# Nanobody mutations against a DUF3768 domain-containing protein

The target, a DUF3768 domain-containing protein from Alphaproteobacteria: MDEDSVTKIRQLNDHARCNFADCQIVLTRAVQKLENLDCLFTQIQQFDVFTQANDPYGEHDFGSLRFAGETIFWKIDYYDLDRRNHSPDPSDPNVTARVLTIMLGEEY

The starting nanobody, numbered sequentially like the target: QVQLQESGGGLVQAGGSLRLSCAASGIIPRVKGMAWYRQTPGKQRERIAIITLDGNISYVDSVKGRFTISRDDAKNTMYLQMNSLIPEDTAVYYCNLWILDGELLLLFWGRGTQVTVSS

Every structure and binding effect described here is computed rather than measured.

## L105N

With L105N introduced, predicted affinity falls sharply. In the starting nanobody, CDR3 residue Leu105 pairs its backbone with target Leu27 and packs against target Leu27 and Gln32. The variant has no reliable pose, suggesting that a small polar amide cannot replace this packing.

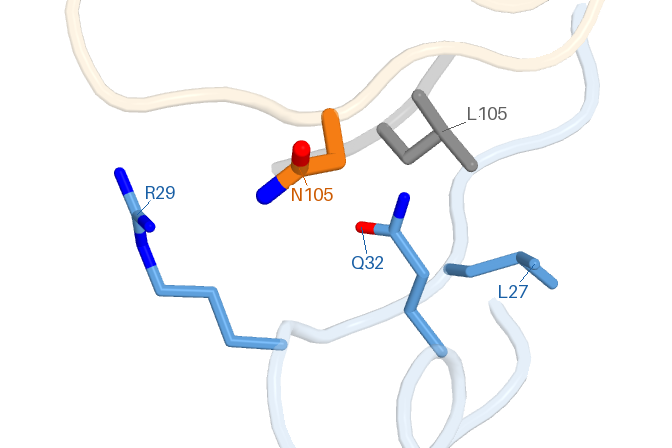
L105N with target Leu27, Arg29 and Gln32, showing the old side chain in gray, the new in orange and the target in blue. Dashes in these pictures mark polar contacts in a single prediction; the description keeps to bonds found in a majority of the models.

## L100R

For L100R, the prediction is better binding. Leu100 in CDR3 only grazes target Gln32, whereas the longer arginine hydrogen-bonds to it. That bond apparently outweighs the like charge of nearby target Arg29. This variant becomes the incumbent.

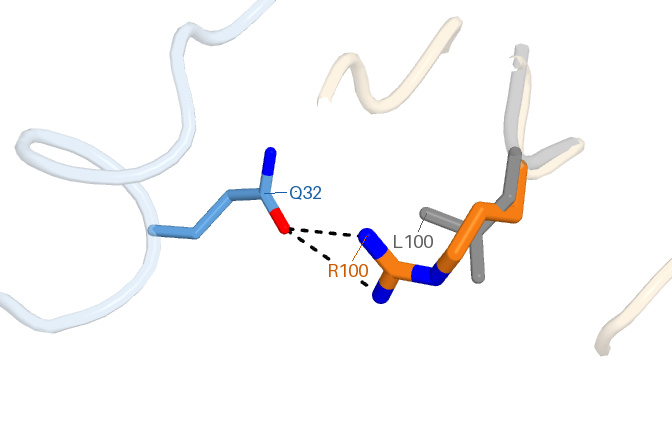
L100R beside target Gln32.

## G33A

When G33A enters the incumbent, predicted binding declines. Neither residue at this CDR1 position makes steady contact with the target, so contacts do not explain the loss. Gly33 stays.

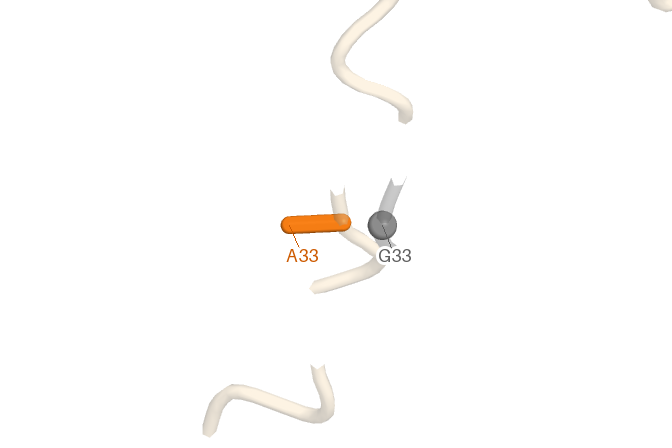
G33A, with no target residue close enough to draw.

## M34V

With M34V introduced, modelled affinity rises, and the mutation is carried forward. This CDR1 position has no lasting target contact before or after. An effect on the nanobody's own packing is possible but unestablished.

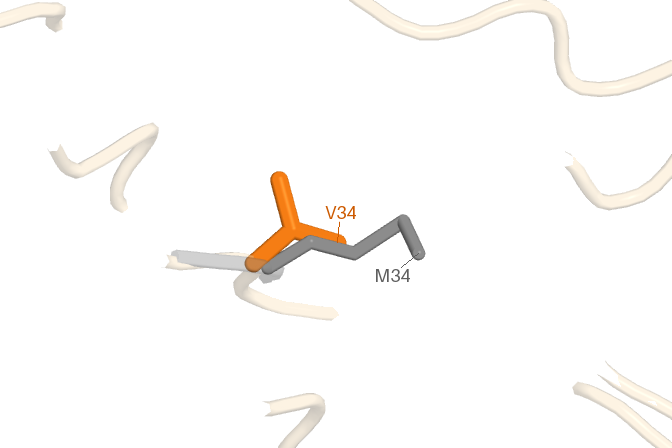
M34V, with no target residue in range.

## L107I

The computed consequence of L107I is weaker binding. Leu107 in CDR3 pairs its backbone with target Ile25 and sits against the hydrophobic target residues Ile25, Leu27 and Phe41. Isoleucine keeps all but the Phe41 contact, probably because it branches closer to the backbone. Leu107 stays.

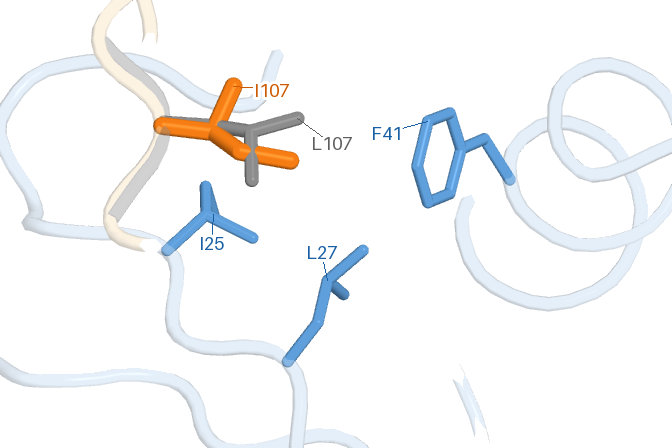
L107I with target Ile25, Leu27 and Phe41.

## L105F/L107F

When L105F/L107F enters the incumbent, predicted binding declines, and the pair is dropped. Both backbone pairings survive. Phe107 retains leucine's packing partners and adds a backbone hydrogen bond to target Gln24, but Phe105 trades packing on target Leu27 for Arg29. Among other rearrangements, binder Tyr37 loses its hydrogen bond to target Asp38. Neither mutation can be blamed alone.

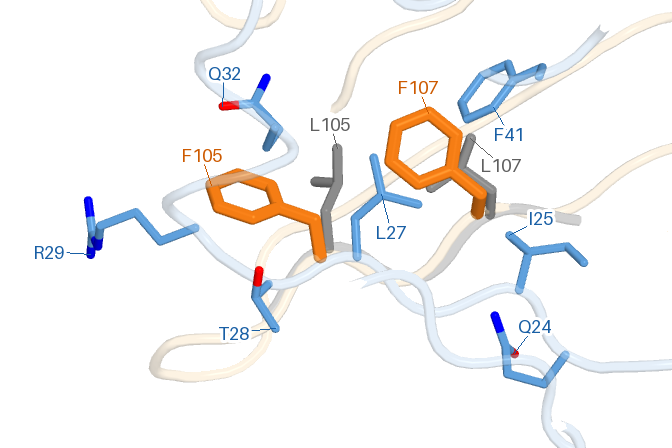
L105F/L107F with target residues including Ile25, Leu27, Arg29 and Phe41.

## R100L

With R100L introduced, predicted affinity falls steeply. Restoring leucine removes the hydrogen bond to target Gln32, and the pose shifts. Binder Tyr37 and Gln44 leave target Asp38 and Thr42, while binder Asp54 approaches the like-charged Asp38. Arg100 may help hold the orientation, and it is retained.

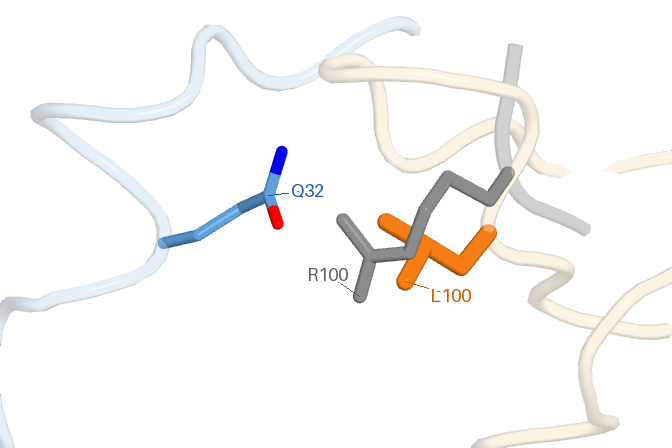
R100L beside target Gln32.

## L105W

For L105W, the prediction is weaker binding. Tryptophan keeps the backbone pairing and the contact with target Gln32 but no longer packs on target Leu27. Binder Trp98 gains contacts with target Leu27, Leu37 and Phe41, apparently without compensating. Leucine seems to fit better than a bulky ring, and it stays.

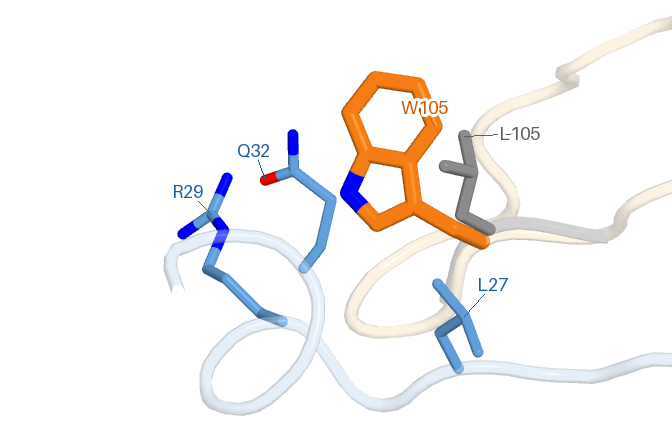
L105W with target Leu27, Arg29 and Gln32.

## E103D

When E103D enters the incumbent, predicted binding holds about steady. Glu103 in CDR3 rests against target Arg29 and makes a backbone hydrogen bond to target Gln32. Aspartate keeps both and adds a salt bridge and backbone pairing with Arg29, for no clear benefit. Either acid seems to suit this basic neighbor, and Glu103 remains.

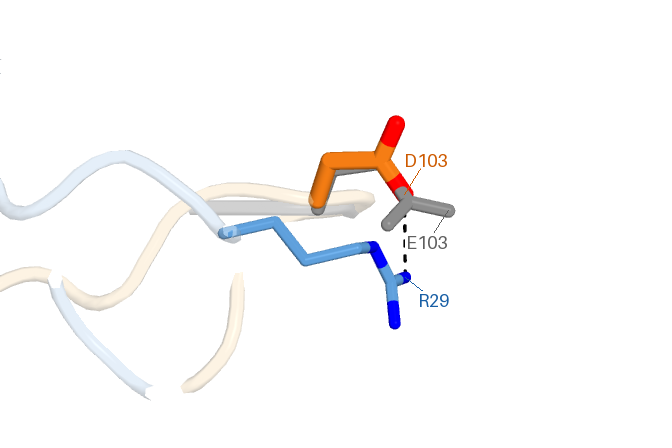
E103D beside target Arg29.

## I99L

With I99L introduced, modelled affinity is essentially unchanged. Neither isomer at this CDR3 position steadily touches the target, and the loss of binder Tyr37's packing on target Asp38 has no evident cost. The incumbent stands.

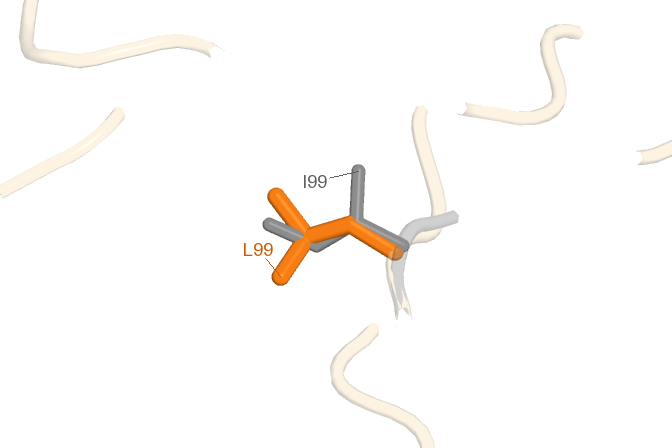
I99L, with no target residue near enough to show.

## L107E

The computed consequence of L107E is much weaker binding, and the variant is discarded. No dependable pose emerges. Placing a carboxylate against target Ile25, Leu27 and Phe41 would probably strip it of water without supplying a polar partner.

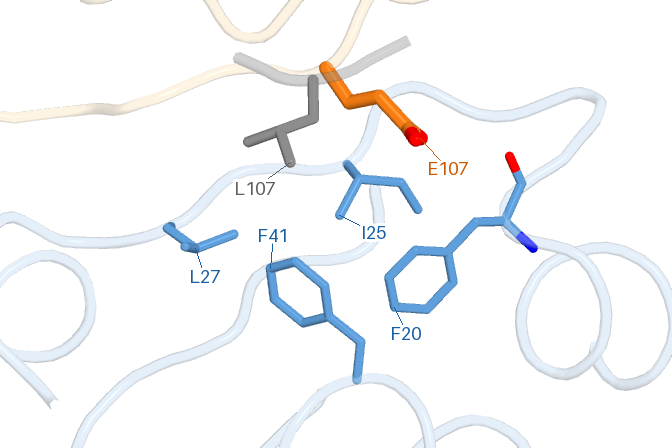
L107E with target Phe20, Ile25, Leu27 and Phe41.

## R100E/L106F

When R100E/L106F enters the incumbent, predicted binding declines sharply. Glu100 forms a salt bridge with target Arg29 but lacks arginine's bond to target Gln32. Phe106 in CDR3 packs on target Gln24 and Val26, as leucine does. The pose shifts, and binder Tyr37 and Gln44 lose their contacts with target Asp38 and Thr42. The two effects cannot be separated, but matching charges does not rescue the pair, and neither mutation is kept.

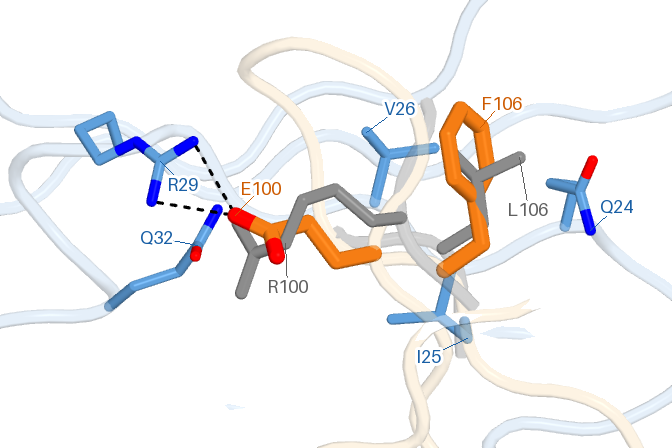
R100E/L106F with target Gln24, Ile25, Val26, Arg29 and Gln32.

## R100N

With R100N introduced, predicted affinity drops far below the incumbent's. Asparagine is polar but scarcely reaches target Gln32. Leucine, glutamate and asparagine all miss that hydrogen bond, which suggests that this position needs a long donor. Arg100 stays.

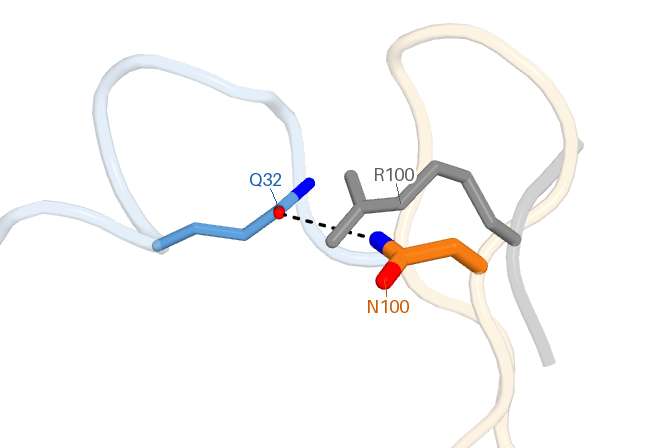
R100N beside target Gln32.

## L107R

For L107R, the prediction is far weaker binding, so leucine remains. The variant cannot be placed confidently on the target. Both charges now fare badly here, consistent with the nonpolar character of target Ile25, Leu27 and Phe41.

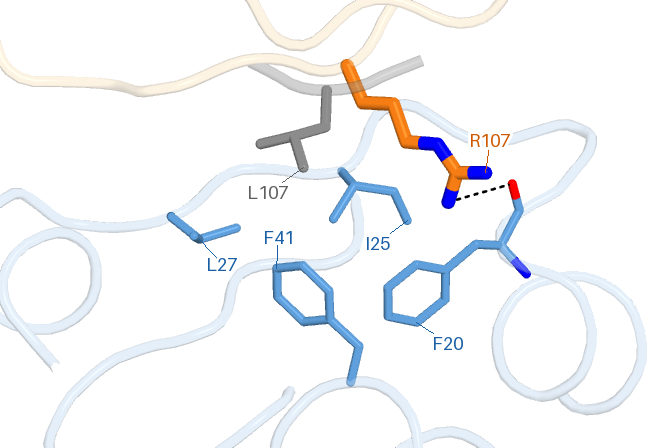
L107R with target Phe20, Ile25, Leu27 and Phe41.

## L107Y

When L107Y enters the incumbent, predicted binding declines steeply, and the mutation is rejected. There is no trustworthy pose to inspect. Phenylalanine still packs here in L105F/L107F, so tyrosine's hydroxyl may be what the hydrophobic patch tolerates poorly, although that comparison involves a second mutation.

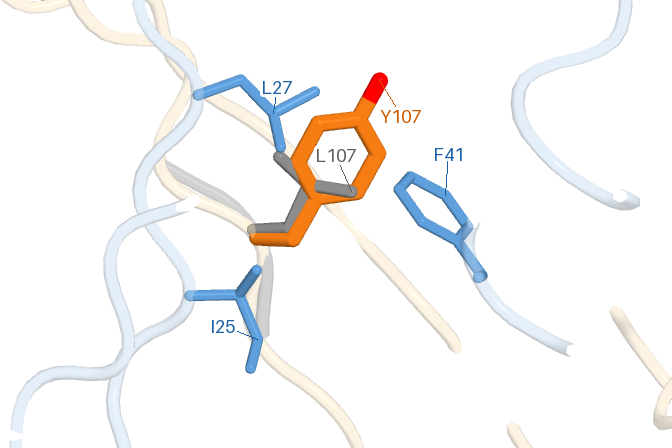
L107Y laid onto the earlier design's pose, with target Ile25, Leu27 and Phe41.

## F108R

With F108R introduced, modelled affinity falls. Phe108 in CDR3 lies against target Gln24. Arginine instead hydrogen-bonds to the backbone of target Cys23 and comes close to target Arg83. Lost packing and charge repulsion plausibly outweigh the new bond, and Phe108 stays.

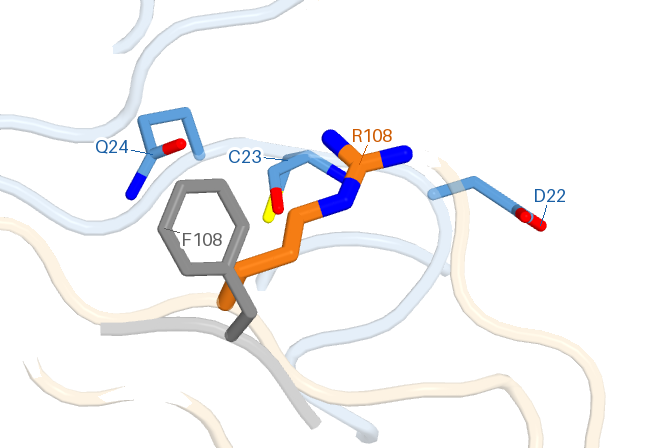
F108R with target Asp22, Cys23 and Gln24.

## I57K

The computed consequence of I57K is much weaker binding. Neither side chain at this CDR2 position engages the target steadily, so the contacts offer no explanation. Ile57 is kept.

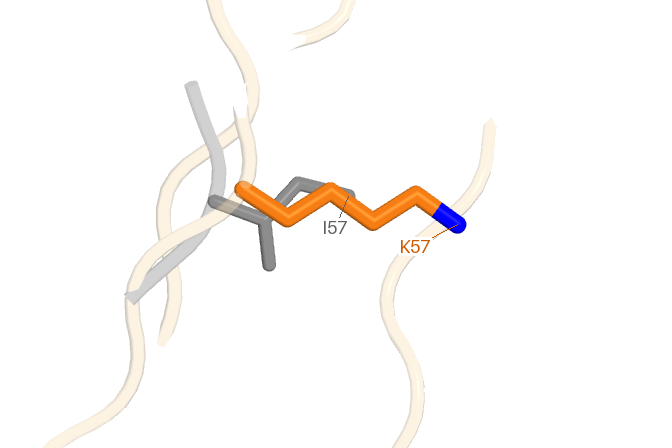
I57K, with no target residue in range.

## L106N

When L106N enters the incumbent, predicted binding improves, and the mutation is carried forward. Leu106 packs against target Gln24 and Val26. Asparagine gives up Val26 but stays against Gln24 and hydrogen-bonds to it. Pairing one amide with another appears to be worth more here than the lost nonpolar contact.

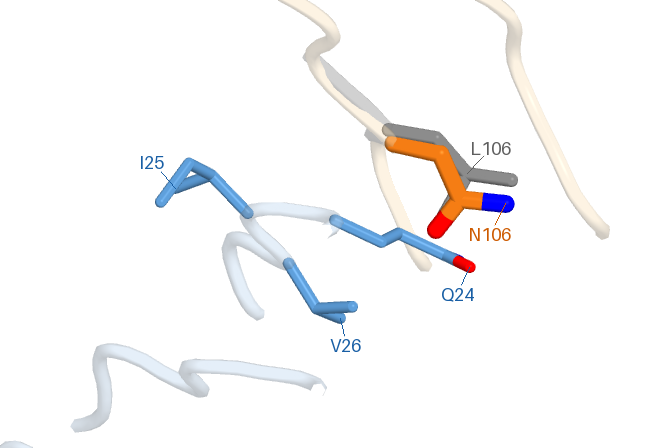
L106N with target Gln24, Ile25 and Val26.

## S58D/W98Q

With S58D/W98Q introduced, predicted affinity rises, and this variant becomes the incumbent. Neither position 58 in CDR2 nor position 98 in CDR3 has a steady target contact before or after. Target Asp38 exchanges its contacts with binder Tyr37 for a hydrogen bond to the backbone of binder Arg47, and binder Arg100 no longer sits close to target Arg29. Reduced repulsion may contribute, but the gain cannot be assigned to either mutation.

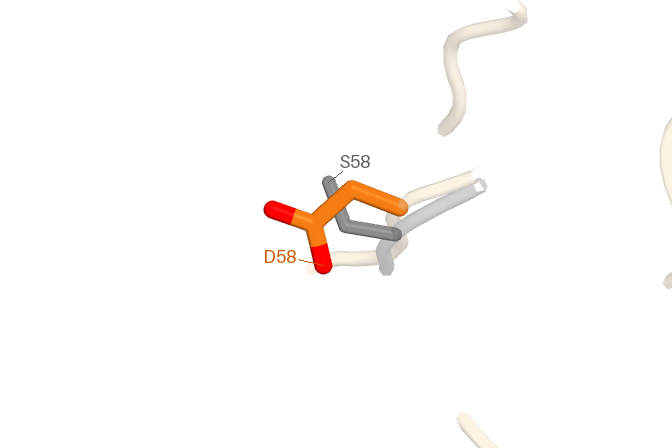
S58D, with no target residue close enough to draw.

## The final design

The best design carries M34V/S58D/W98Q/L100R/L106N. It has a confidently modelled interface and is predicted to bind far better than the starting nanobody.

Its sequence: QVQLQESGGGLVQAGGSLRLSCAASGIIPRVKGVAWYRQTPGKQRERIAIITLDGNIDYVDSVKGRFTISRDDAKNTMYLQMNSLIPEDTAVYYCNLQIRDGELLNLFWGRGTQVTVSS

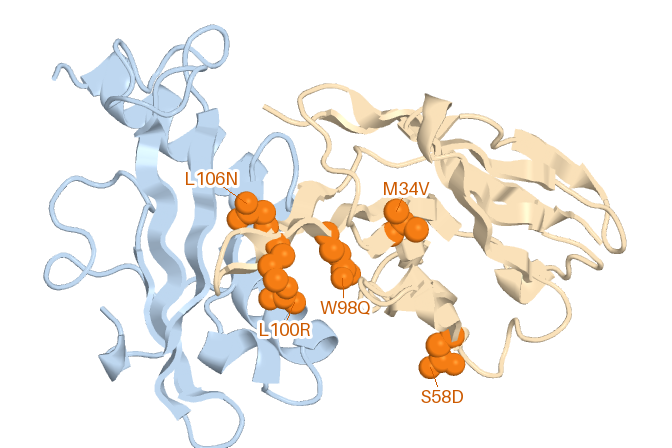
The final complex, with the target pale blue, the binder pale orange and side chains that differ from the start as orange spheres.

## What this target wants from a binder

The predictions favor a CDR3 that runs along the target strand from Gln24 to Leu27, pairing backbones through binder positions 105 and 107. Leucine is the best residue tried at both, covering target Leu27 from position 105 and target Ile25, Leu27 and Phe41 from position 107.

Around this core, they favor binder Arg100 reaching target Gln32, an acid at 103 beside target Arg29, and binder Asn106 and Phe108 against target Gln24. Other modelled contacts are present in both the starting and final designs but untested by mutation. These include binder Leu104 on target Val26 and Thr28, framework Trp109 on target Phe20, Ile25 and Phe41, and the salt bridge from framework Arg111 to target Asp22.

On the binder, the predictions disfavor charge, tyrosine or isoleucine at 107, asparagine or tryptophan at 105, shorter replacements for Arg100, and arginine at 108. Positions without steady target contact also matter: the preferred choices are Gly33, Val34, Ile57 and the Asp58/Gln98 pair, for reasons the contacts leave open.